Fitting a nanobody to an acidic surface of DCR97_07905

A surface rich in carboxylates is awkward to bind, because acidic side chains give up their water reluctantly and any nonpolar groups between them must be reached without leaving charges stranded. This site on the bacterial nucleoid-associated protein DCR97_07905 posed that problem, with glutamates, aspartates and leucines on helices beside a glycine-rich loop. All structures and outcomes here were computed by a predictive model, and none was measured.

Target sequence: MPKGFGQILNQAKKMQERMQKLQEEMGEKTVEAQSGGGMVTCVVNGKQEIVSLSISNEVWEERDKELIEDLIIAAINEGLNKSKDLFQDELSKITGGMQLPFGL

Starting nanobody: QGQLVESGGGLVQPGGSLRLSCADAGSTSSTSYMGWYRQAPGKERELVARINPEGKLKYADFVKGRFTISRDNAKSTLYLQMNSLKPEDTAMYYCAKLDVAPSSGEWRYWGQGTRVTVSA

The two are predicted to dock like this:
Amino acid sequence: MPKGFGQILNQAKKMQERMQKLQEEMGEKTVEAQSGGGMVTCVVNGKQEIVSLSISNEVWEERDKELIEDLIIAAINEGLNKSKDLFQDELSKITGGMQLPFGL
Amino acid sequence: QGQLVESGGGLVQPGGSLRLSCADAGSTSSTSYMGWYRQAPGKERELVARINPEGKLKYADFVKGRFTISRDNAKSTLYLQMNSLKPEDTAMYYCAKLDVAPSSGEWRYWGQGTRVTVSA
Repeated sequence: MPKGFGQILNQAKKMQERMQKLQEEMGEKTVEAQSGGGMVTCVVNGKQEIVSLSISNEVWEERDKELIEDLIIAAINEGLNKSKDLFQDELSKITGGMQLPFGL
Repeated sequence: QGQLVESGGGLVQPGGSLRLSCADAGSTSSTSYMGWYRQAPGKERELVARINPEGKLKYADFVKGRFTISRDNAKSTLYLQMNSLKPEDTAMYYCAKLDVAPSSGEWRYWGQGTRVTVSA
């Protein structure tokens, strides 16, 4: 074994631990998104999980299932995009701005 | 944003027909919901018919097959063919465009309306 090998493994383990902590912490962070000027809003955490969804009474009273579904989809997709950006921003602080291959 | 201009209203006898038009001069988007609403004196504005971006249609129960909504995307024009008109169809008819995008903009835009009067 090269003499520097143990230092490389120790640094890799510390990076793995920081990544695990980041993923746990991302569940505590949230973003908000909306569609139709705020007619539907949602909250998504940093792990891309939907925390809440709110449909305004104005849209609910339209009684149009497809309209409501499209508003929900638009809000959720925007929320998921913001959650991905949030995770990427936090990840870049750990990697010094480098993008991780596959899955990240 | 877009400008909605209705036309085709008028006075007609019961059982008659009218065709309403709505020109959307400020927008070429084919991804918007568009619809017709009406408001009789002393009543709240109510949905008549709506078309979604994929062309799926929704009609209010009172329409009962008498009205047909359609859209010409090339002309950015929405139509409402109204047949078998009844006195209770008398109202101001409004064109509306609904923005479902993930933005803080206004979600619904109204035209000025066109009057339909059905009387013997």

Residues are numbered sequentially along each chain, with no antibody numbering scheme. Each step mutated the parent, meaning the best nanobody so far, and was compared with it. Only mutations from steps that improved on the parent were carried forward.

The first step, P102Y, replaced a CDR3 proline that rested against target E78. The mutation was predicted to be harmless, but brought no gain. The tyrosine left E78 and formed backbone hydrogen bonds with target G36 and G37, while the binder's Y37 and R50 lost their links to target E62. These gains and losses may have cancelled.

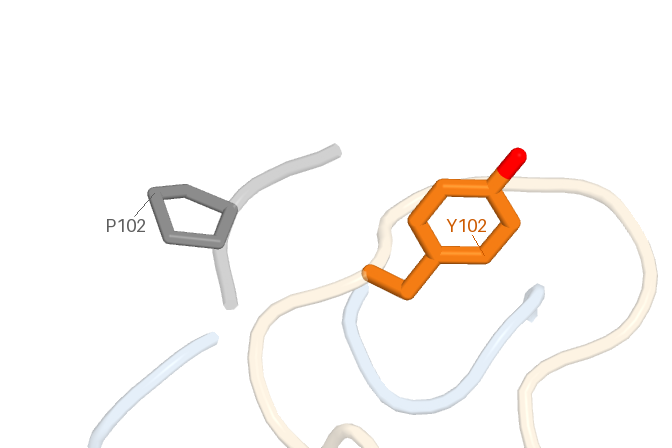
P102Y with the old binder laid onto the new pose, the old side chain gray and the new one orange; target residues, blue in these close-ups, are too distant to appear here. Each close-up shows one of several predicted models, with close polar atoms joined by dashes; the description keeps to bonds found in a majority of the models.

S104A removed the hydroxyl from a CDR3 serine that only grazed target Q34 and G37. The predicted effect was positive, and this variant became the parent. A104 settled against target G36 and made a backbone hydrogen bond with G37, while its neighbor S103 gave up its own bonds and P102 reached target A74. A small nonpolar side chain probably suited a close approach to the glycine loop, where the main chain is exposed.

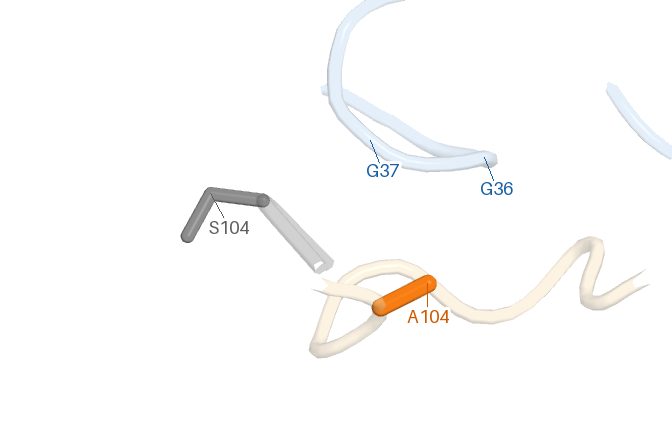
S104A beside target G36 and G37, with the old binder laid onto the new pose.

In CDR2, R50Y replaced an arginine that formed salt bridges with target D64 and E66. It was predicted to be harmful. The tyrosine lay against D64 and hydrogen-bonded to it, and binder K58 paired with the same aspartate. However, binder Y33 lost its bonds to the target backbone, and framework Y37 lost its bond to target E62. The rigid ring may have been accommodated at its neighbors' expense.

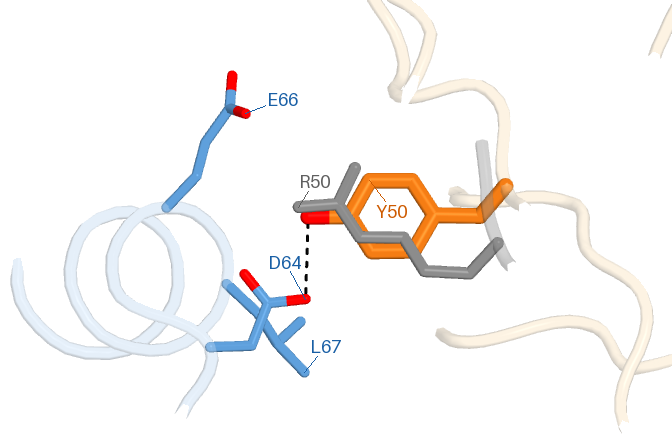
R50Y with target D64, E66 and L67.

D99L/W107M changed two CDR3 residues. D99 merely brushed target G36, whereas W107 lay against target G36, M39, E58, V59, E62 and L67 and hydrogen-bonded to E58. Together the mutations had a negative predicted effect. L99 stayed peripheral, and the methionine reached only target G36 and G37. Loss of the broad indole ring was a plausible cause, although this step alone could not separate the two mutations.

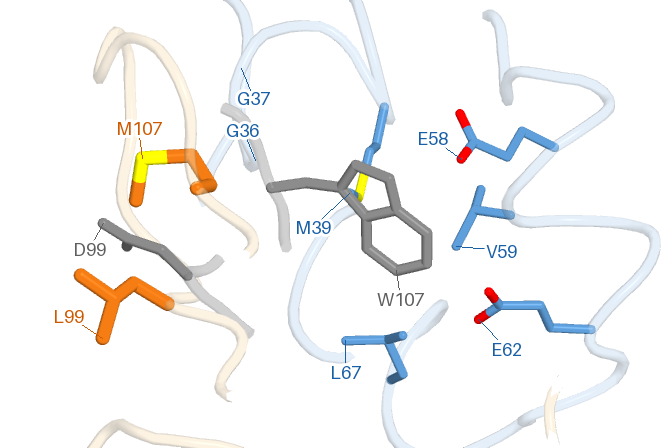
D99L/W107M with target G36, G37, M39, E58, V59, E62 and L67.

D99L was then made alone, on the aspartate at the fringe of target G36. It was predicted to be harmless, and the parent stayed as it was. The leucine only skimmed target G36 and L71. This pointed to W107M as the costly half of the previous pair, presumably because methionine has neither the wide face of tryptophan nor its hydrogen bond donor.

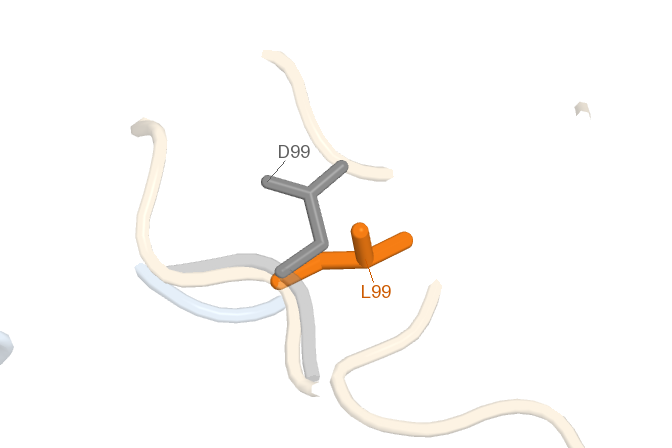
D99L, with no target residue near enough to be drawn.

V100S/P102K altered the CDR3 residues lying along a target helix, V100 on L71 and P102 on A74 and E78. The predicted effect was strongly negative. Both new residues made backbone bonds to the target's glycine loop, and S100 still touched L71, but K102 no longer met the helix. Binder Y33 and Y37 also lost hydrogen bonds. Polar side chains may have suited this helical patch poorly, though neither mutation could be blamed individually.

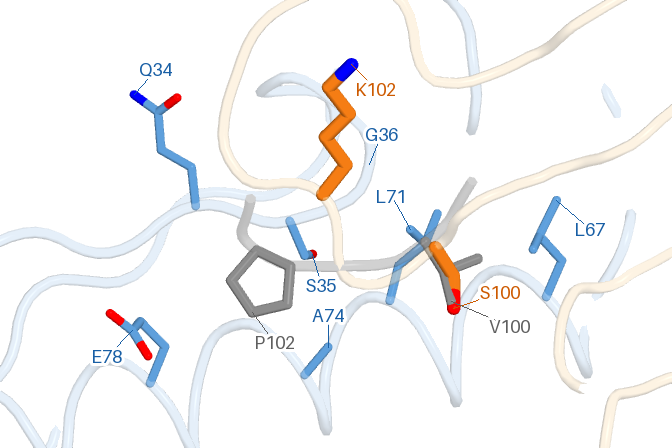
V100S/P102K with target Q34, S35, G36, L67, L71, A74 and E78.

Y33D/K58Y spanned CDR1 and CDR2. Y33 sat against target L67 and D70, hydrogen-bonding to D70 and to the backbone of E66 and L67. K58 bonded to the backbone of target R63 and leaned on D64. The pair was predicted to be very harmful. The nanobody could not be placed reliably on the target, so no new contacts could be read. Adding an acid and removing a base probably both worked against an acidic site.

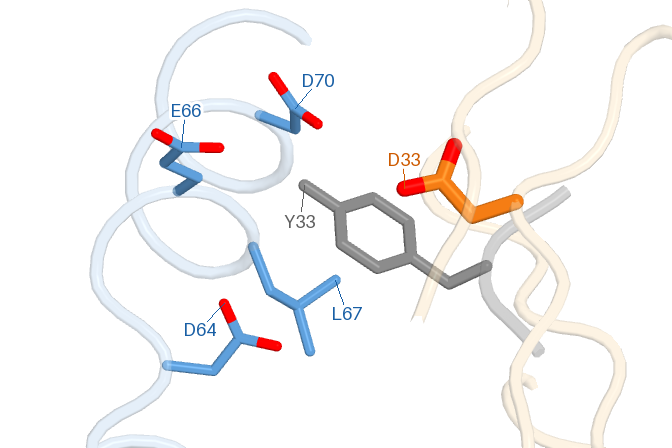
Y33D with target D64, E66, L67 and D70.

Y33E changed only that tyrosine, with its contacts to target E66, L67 and D70. The predicted effect was negative. The glutamate brought its charge close to target D70, and the binder's Y37, K58 and R108 each lost a polar contact. Repulsion between carboxylates, added to the loss of the ring's packing, was the likely reason.

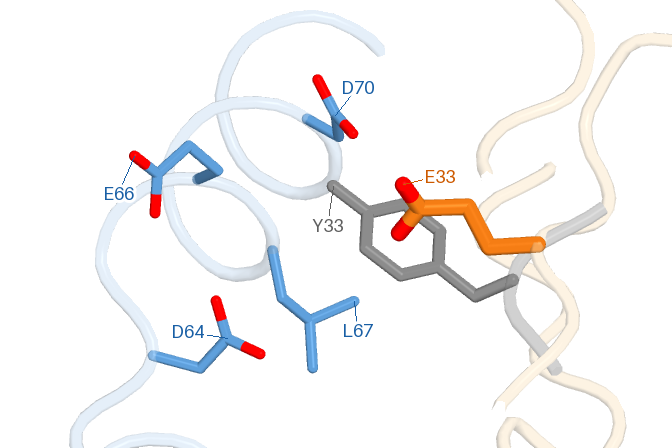
Y33E with target D64, E66, L67 and D70.

E106N neutralized a CDR3 glutamate that had no lasting contact with the target. The prediction was essentially unchanged. The asparagine came just within reach of target G37, and the result suggested that an acid mattered little when it did not face the target's own.

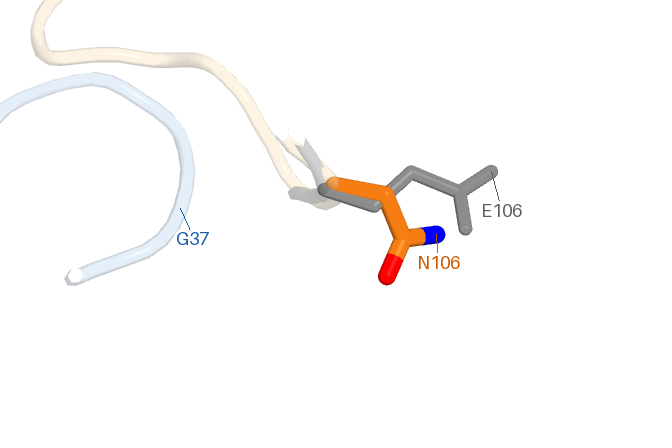
E106N with target G37.

R108G removed the CDR3 side chain that formed salt bridges with target E58 and E62. This was predicted to be harmful. The glycine held no contact, binder Y33 lost its bonds to the target backbone, and L98 came away from target L67. Both the missing charge pairs and a more flexible loop could have contributed.

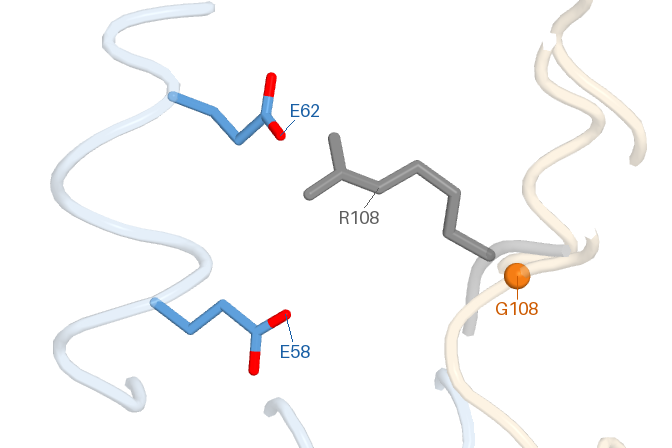
R108G with target E58 and E62.

A101S added a hydroxyl to a CDR3 alanine whose backbone hydrogen-bonded to that of target G36. The mutation was predicted to be helpful and joined S104A in the parent. The serine kept the same bond and added no other, so the contacts did not explain the gain.

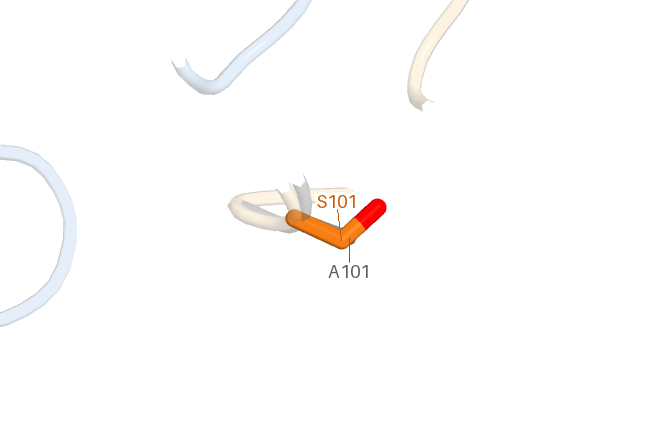
A101S, with no target residue near enough to be drawn.

G105F/R108Y put aromatic rings into CDR3, replacing a glycine that grazed target G37 and the arginine paired with target E58 and E62. Their predicted effect was negative. F105 remained marginal, and Y108 offered a hydrogen bond to E62 in place of the salt bridges. Binder W107 also lost its bond to E58 and its packing against E62. The lost charge was a reasonable suspect, but a cost from the phenylalanine could not be excluded.

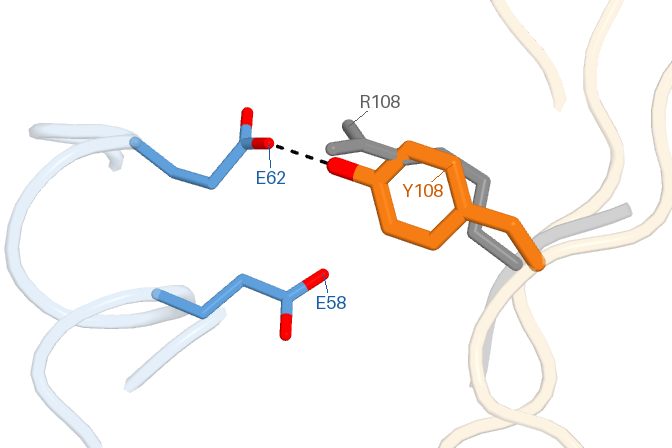
R108Y with target E58 and E62.

S29F enlarged a CDR1 serine that did not engage the target. The predicted effect was neutral. The phenylalanine found no partner either, probably because the position lay outside the interface, and binder N52 lost its hydrogen bond to target E66 without evident cost.

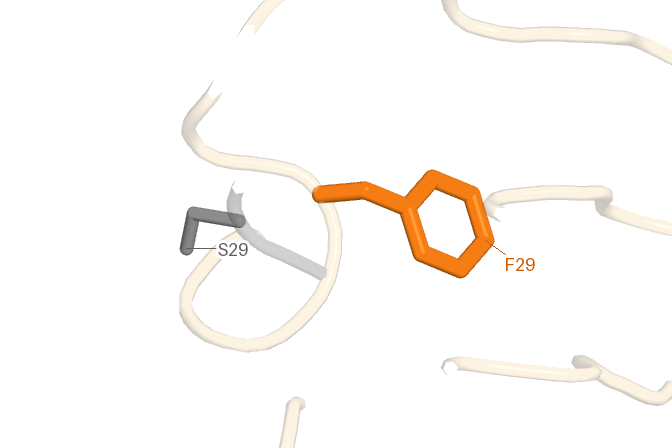
S29F with the old binder laid onto the new pose and no target residue in drawing range.

R50Q put a neutral amide in place of the CDR2 arginine, which in this parent formed a salt bridge with target D64. The mutation was predicted to be harmful. Glutamine hydrogen-bonded to D64 while binder K58 took up a salt bridge with it, much as had happened with tyrosine at position 50. That arrangement appeared less favorable, though the contacts did not establish why.

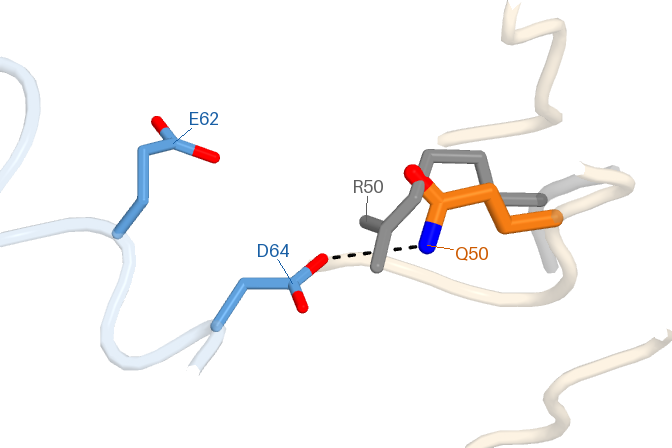
R50Q with target E62 and D64.

N52S shortened a CDR2 asparagine that hydrogen-bonded to target E66. It was predicted to be harmless, although the serine kept no stable contact. The bond was probably worth little, as is common for polar contacts that water can readily replace.

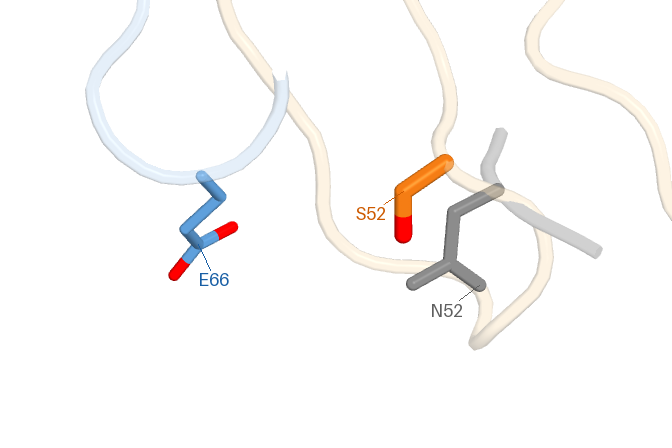
N52S with target E66.

L98I/G105E changed the CDR3 leucine resting on target L67 and the glycine at the edge of target G37. The predicted effect was positive, and both mutations entered the parent. I98 still lay against L67, and E105 hardly met G37. The branched isoleucine or the replacement of a flexible glycine might have steadied the loop, but the contacts showed no cause, and neither mutation was tried alone.

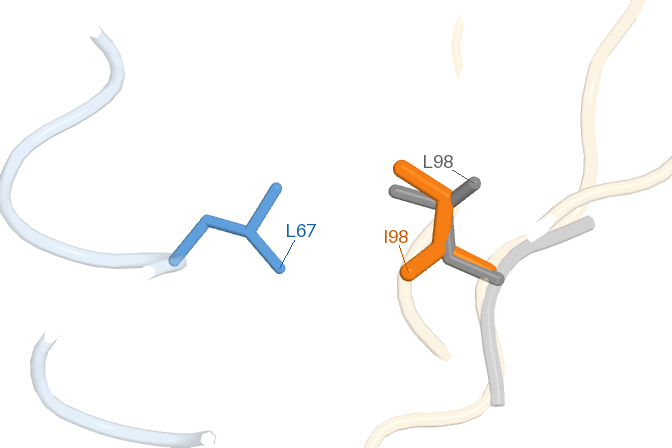
L98I with target L67.

S29F was tried again on the new parent, where the CDR1 serine still stood clear of the target. As before, it was predicted to be harmless and was not kept. Some salt bridges and packing shifted elsewhere, but the ring itself remained without a partner, consistent with a position away from the site.

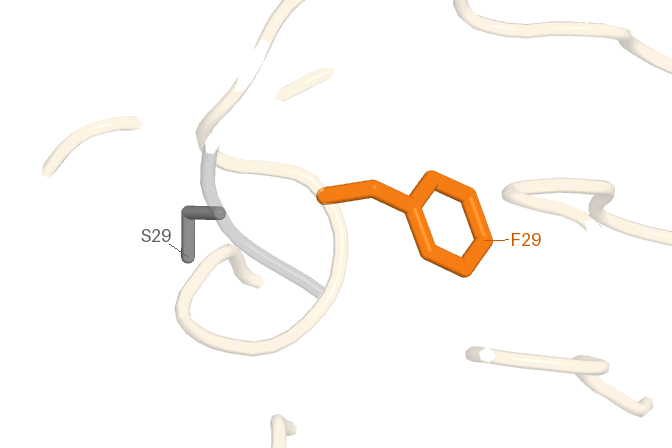
S29F with the old binder overlaid on the new pose and no target residue close enough to show.

R108Y, now alone, replaced the arginine that in this parent paired with target E62. The predicted effect was negative. The tyrosine lay against E62 and hydrogen-bonded to it, while binder Y37 lost its own bond to that glutamate. Since neither glycine nor tyrosine had matched arginine, the positive charge probably mattered here.

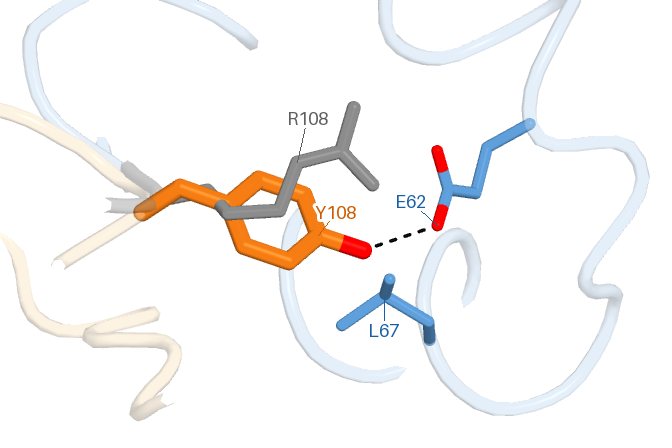
R108Y with target E62 and L67.

R50L placed a nonpolar side chain where the CDR2 arginine leaned on target D64 and formed salt bridges with D64 and E66. It was predicted to be harmless, and the parent was retained. Leucine scarcely reached D64, so a charge at position 50 was evidently dispensable in this parent, and charge loss alone could not account for the results with tyrosine and glutamine. Binder K58 already paired with D64 here and may have compensated, but the three substitutions were made on different parents, which left the explanation open.

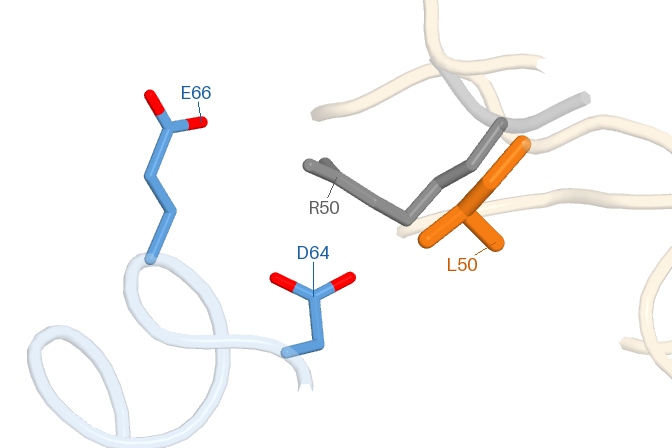
R50L with target D64 and E66.

The best design overall carried L98I/A101S/S104A/G105E, all in CDR3. It was predicted to be far better than the starting nanobody, and its interface was modelled with moderate confidence.

Final nanobody: QGQLVESGGGLVQPGGSLRLSCADAGSTSSTSYMGWYRQAPGKERELVARINPEGKLKYADFVKGRFTISRDNAKSTLYLQMNSLKPEDTAMYYCAKIDVSPSAEEWRYWGQGTRVTVSA

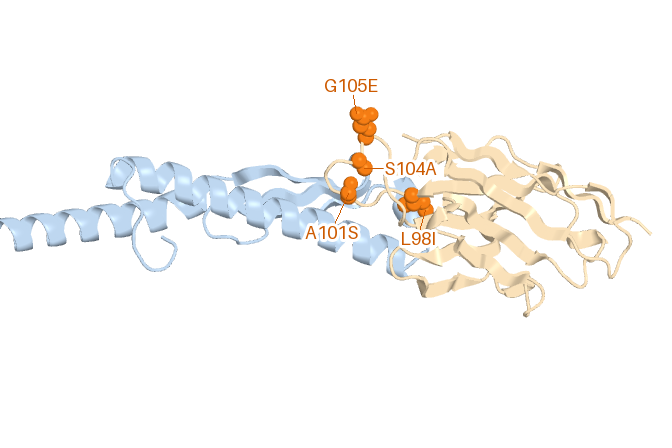
The whole final complex, with the target pale blue, the binder pale orange and the side chains that differ from the start shown as orange spheres.

For this target, the predictions favored aromatic side chains that could both pack and donate a hydrogen bond: binder Y33 at target L67 and D70, and binder W107 across the patch around target M39, E58, V59 and E62. They also favored arginine at binder position 108, facing target E62 along with framework Y37. Near target D64, the best design kept K58 and R50, although leucine was tolerated at position 50 in that design.

Along CDR3, the predictions favored nonpolar residues against the helix, with binder I98, V100 and P102 meeting target L67, L71 and A74. Small residues, S101 and A104, suited the stretch whose backbone bonded to the target's glycine loop. Binder positions 29, 52, 99 and 106 were indifferent to the substitutions tried. The changes to avoid were an acid at position 33, loss of W107 or R108, tyrosine or glutamine at position 50, and the polar pair V100S/P102K. Charge appeared to matter according to its placement, since a glutamate was disfavored beside target D70 yet accepted at binder position 105, on the rim of the interface.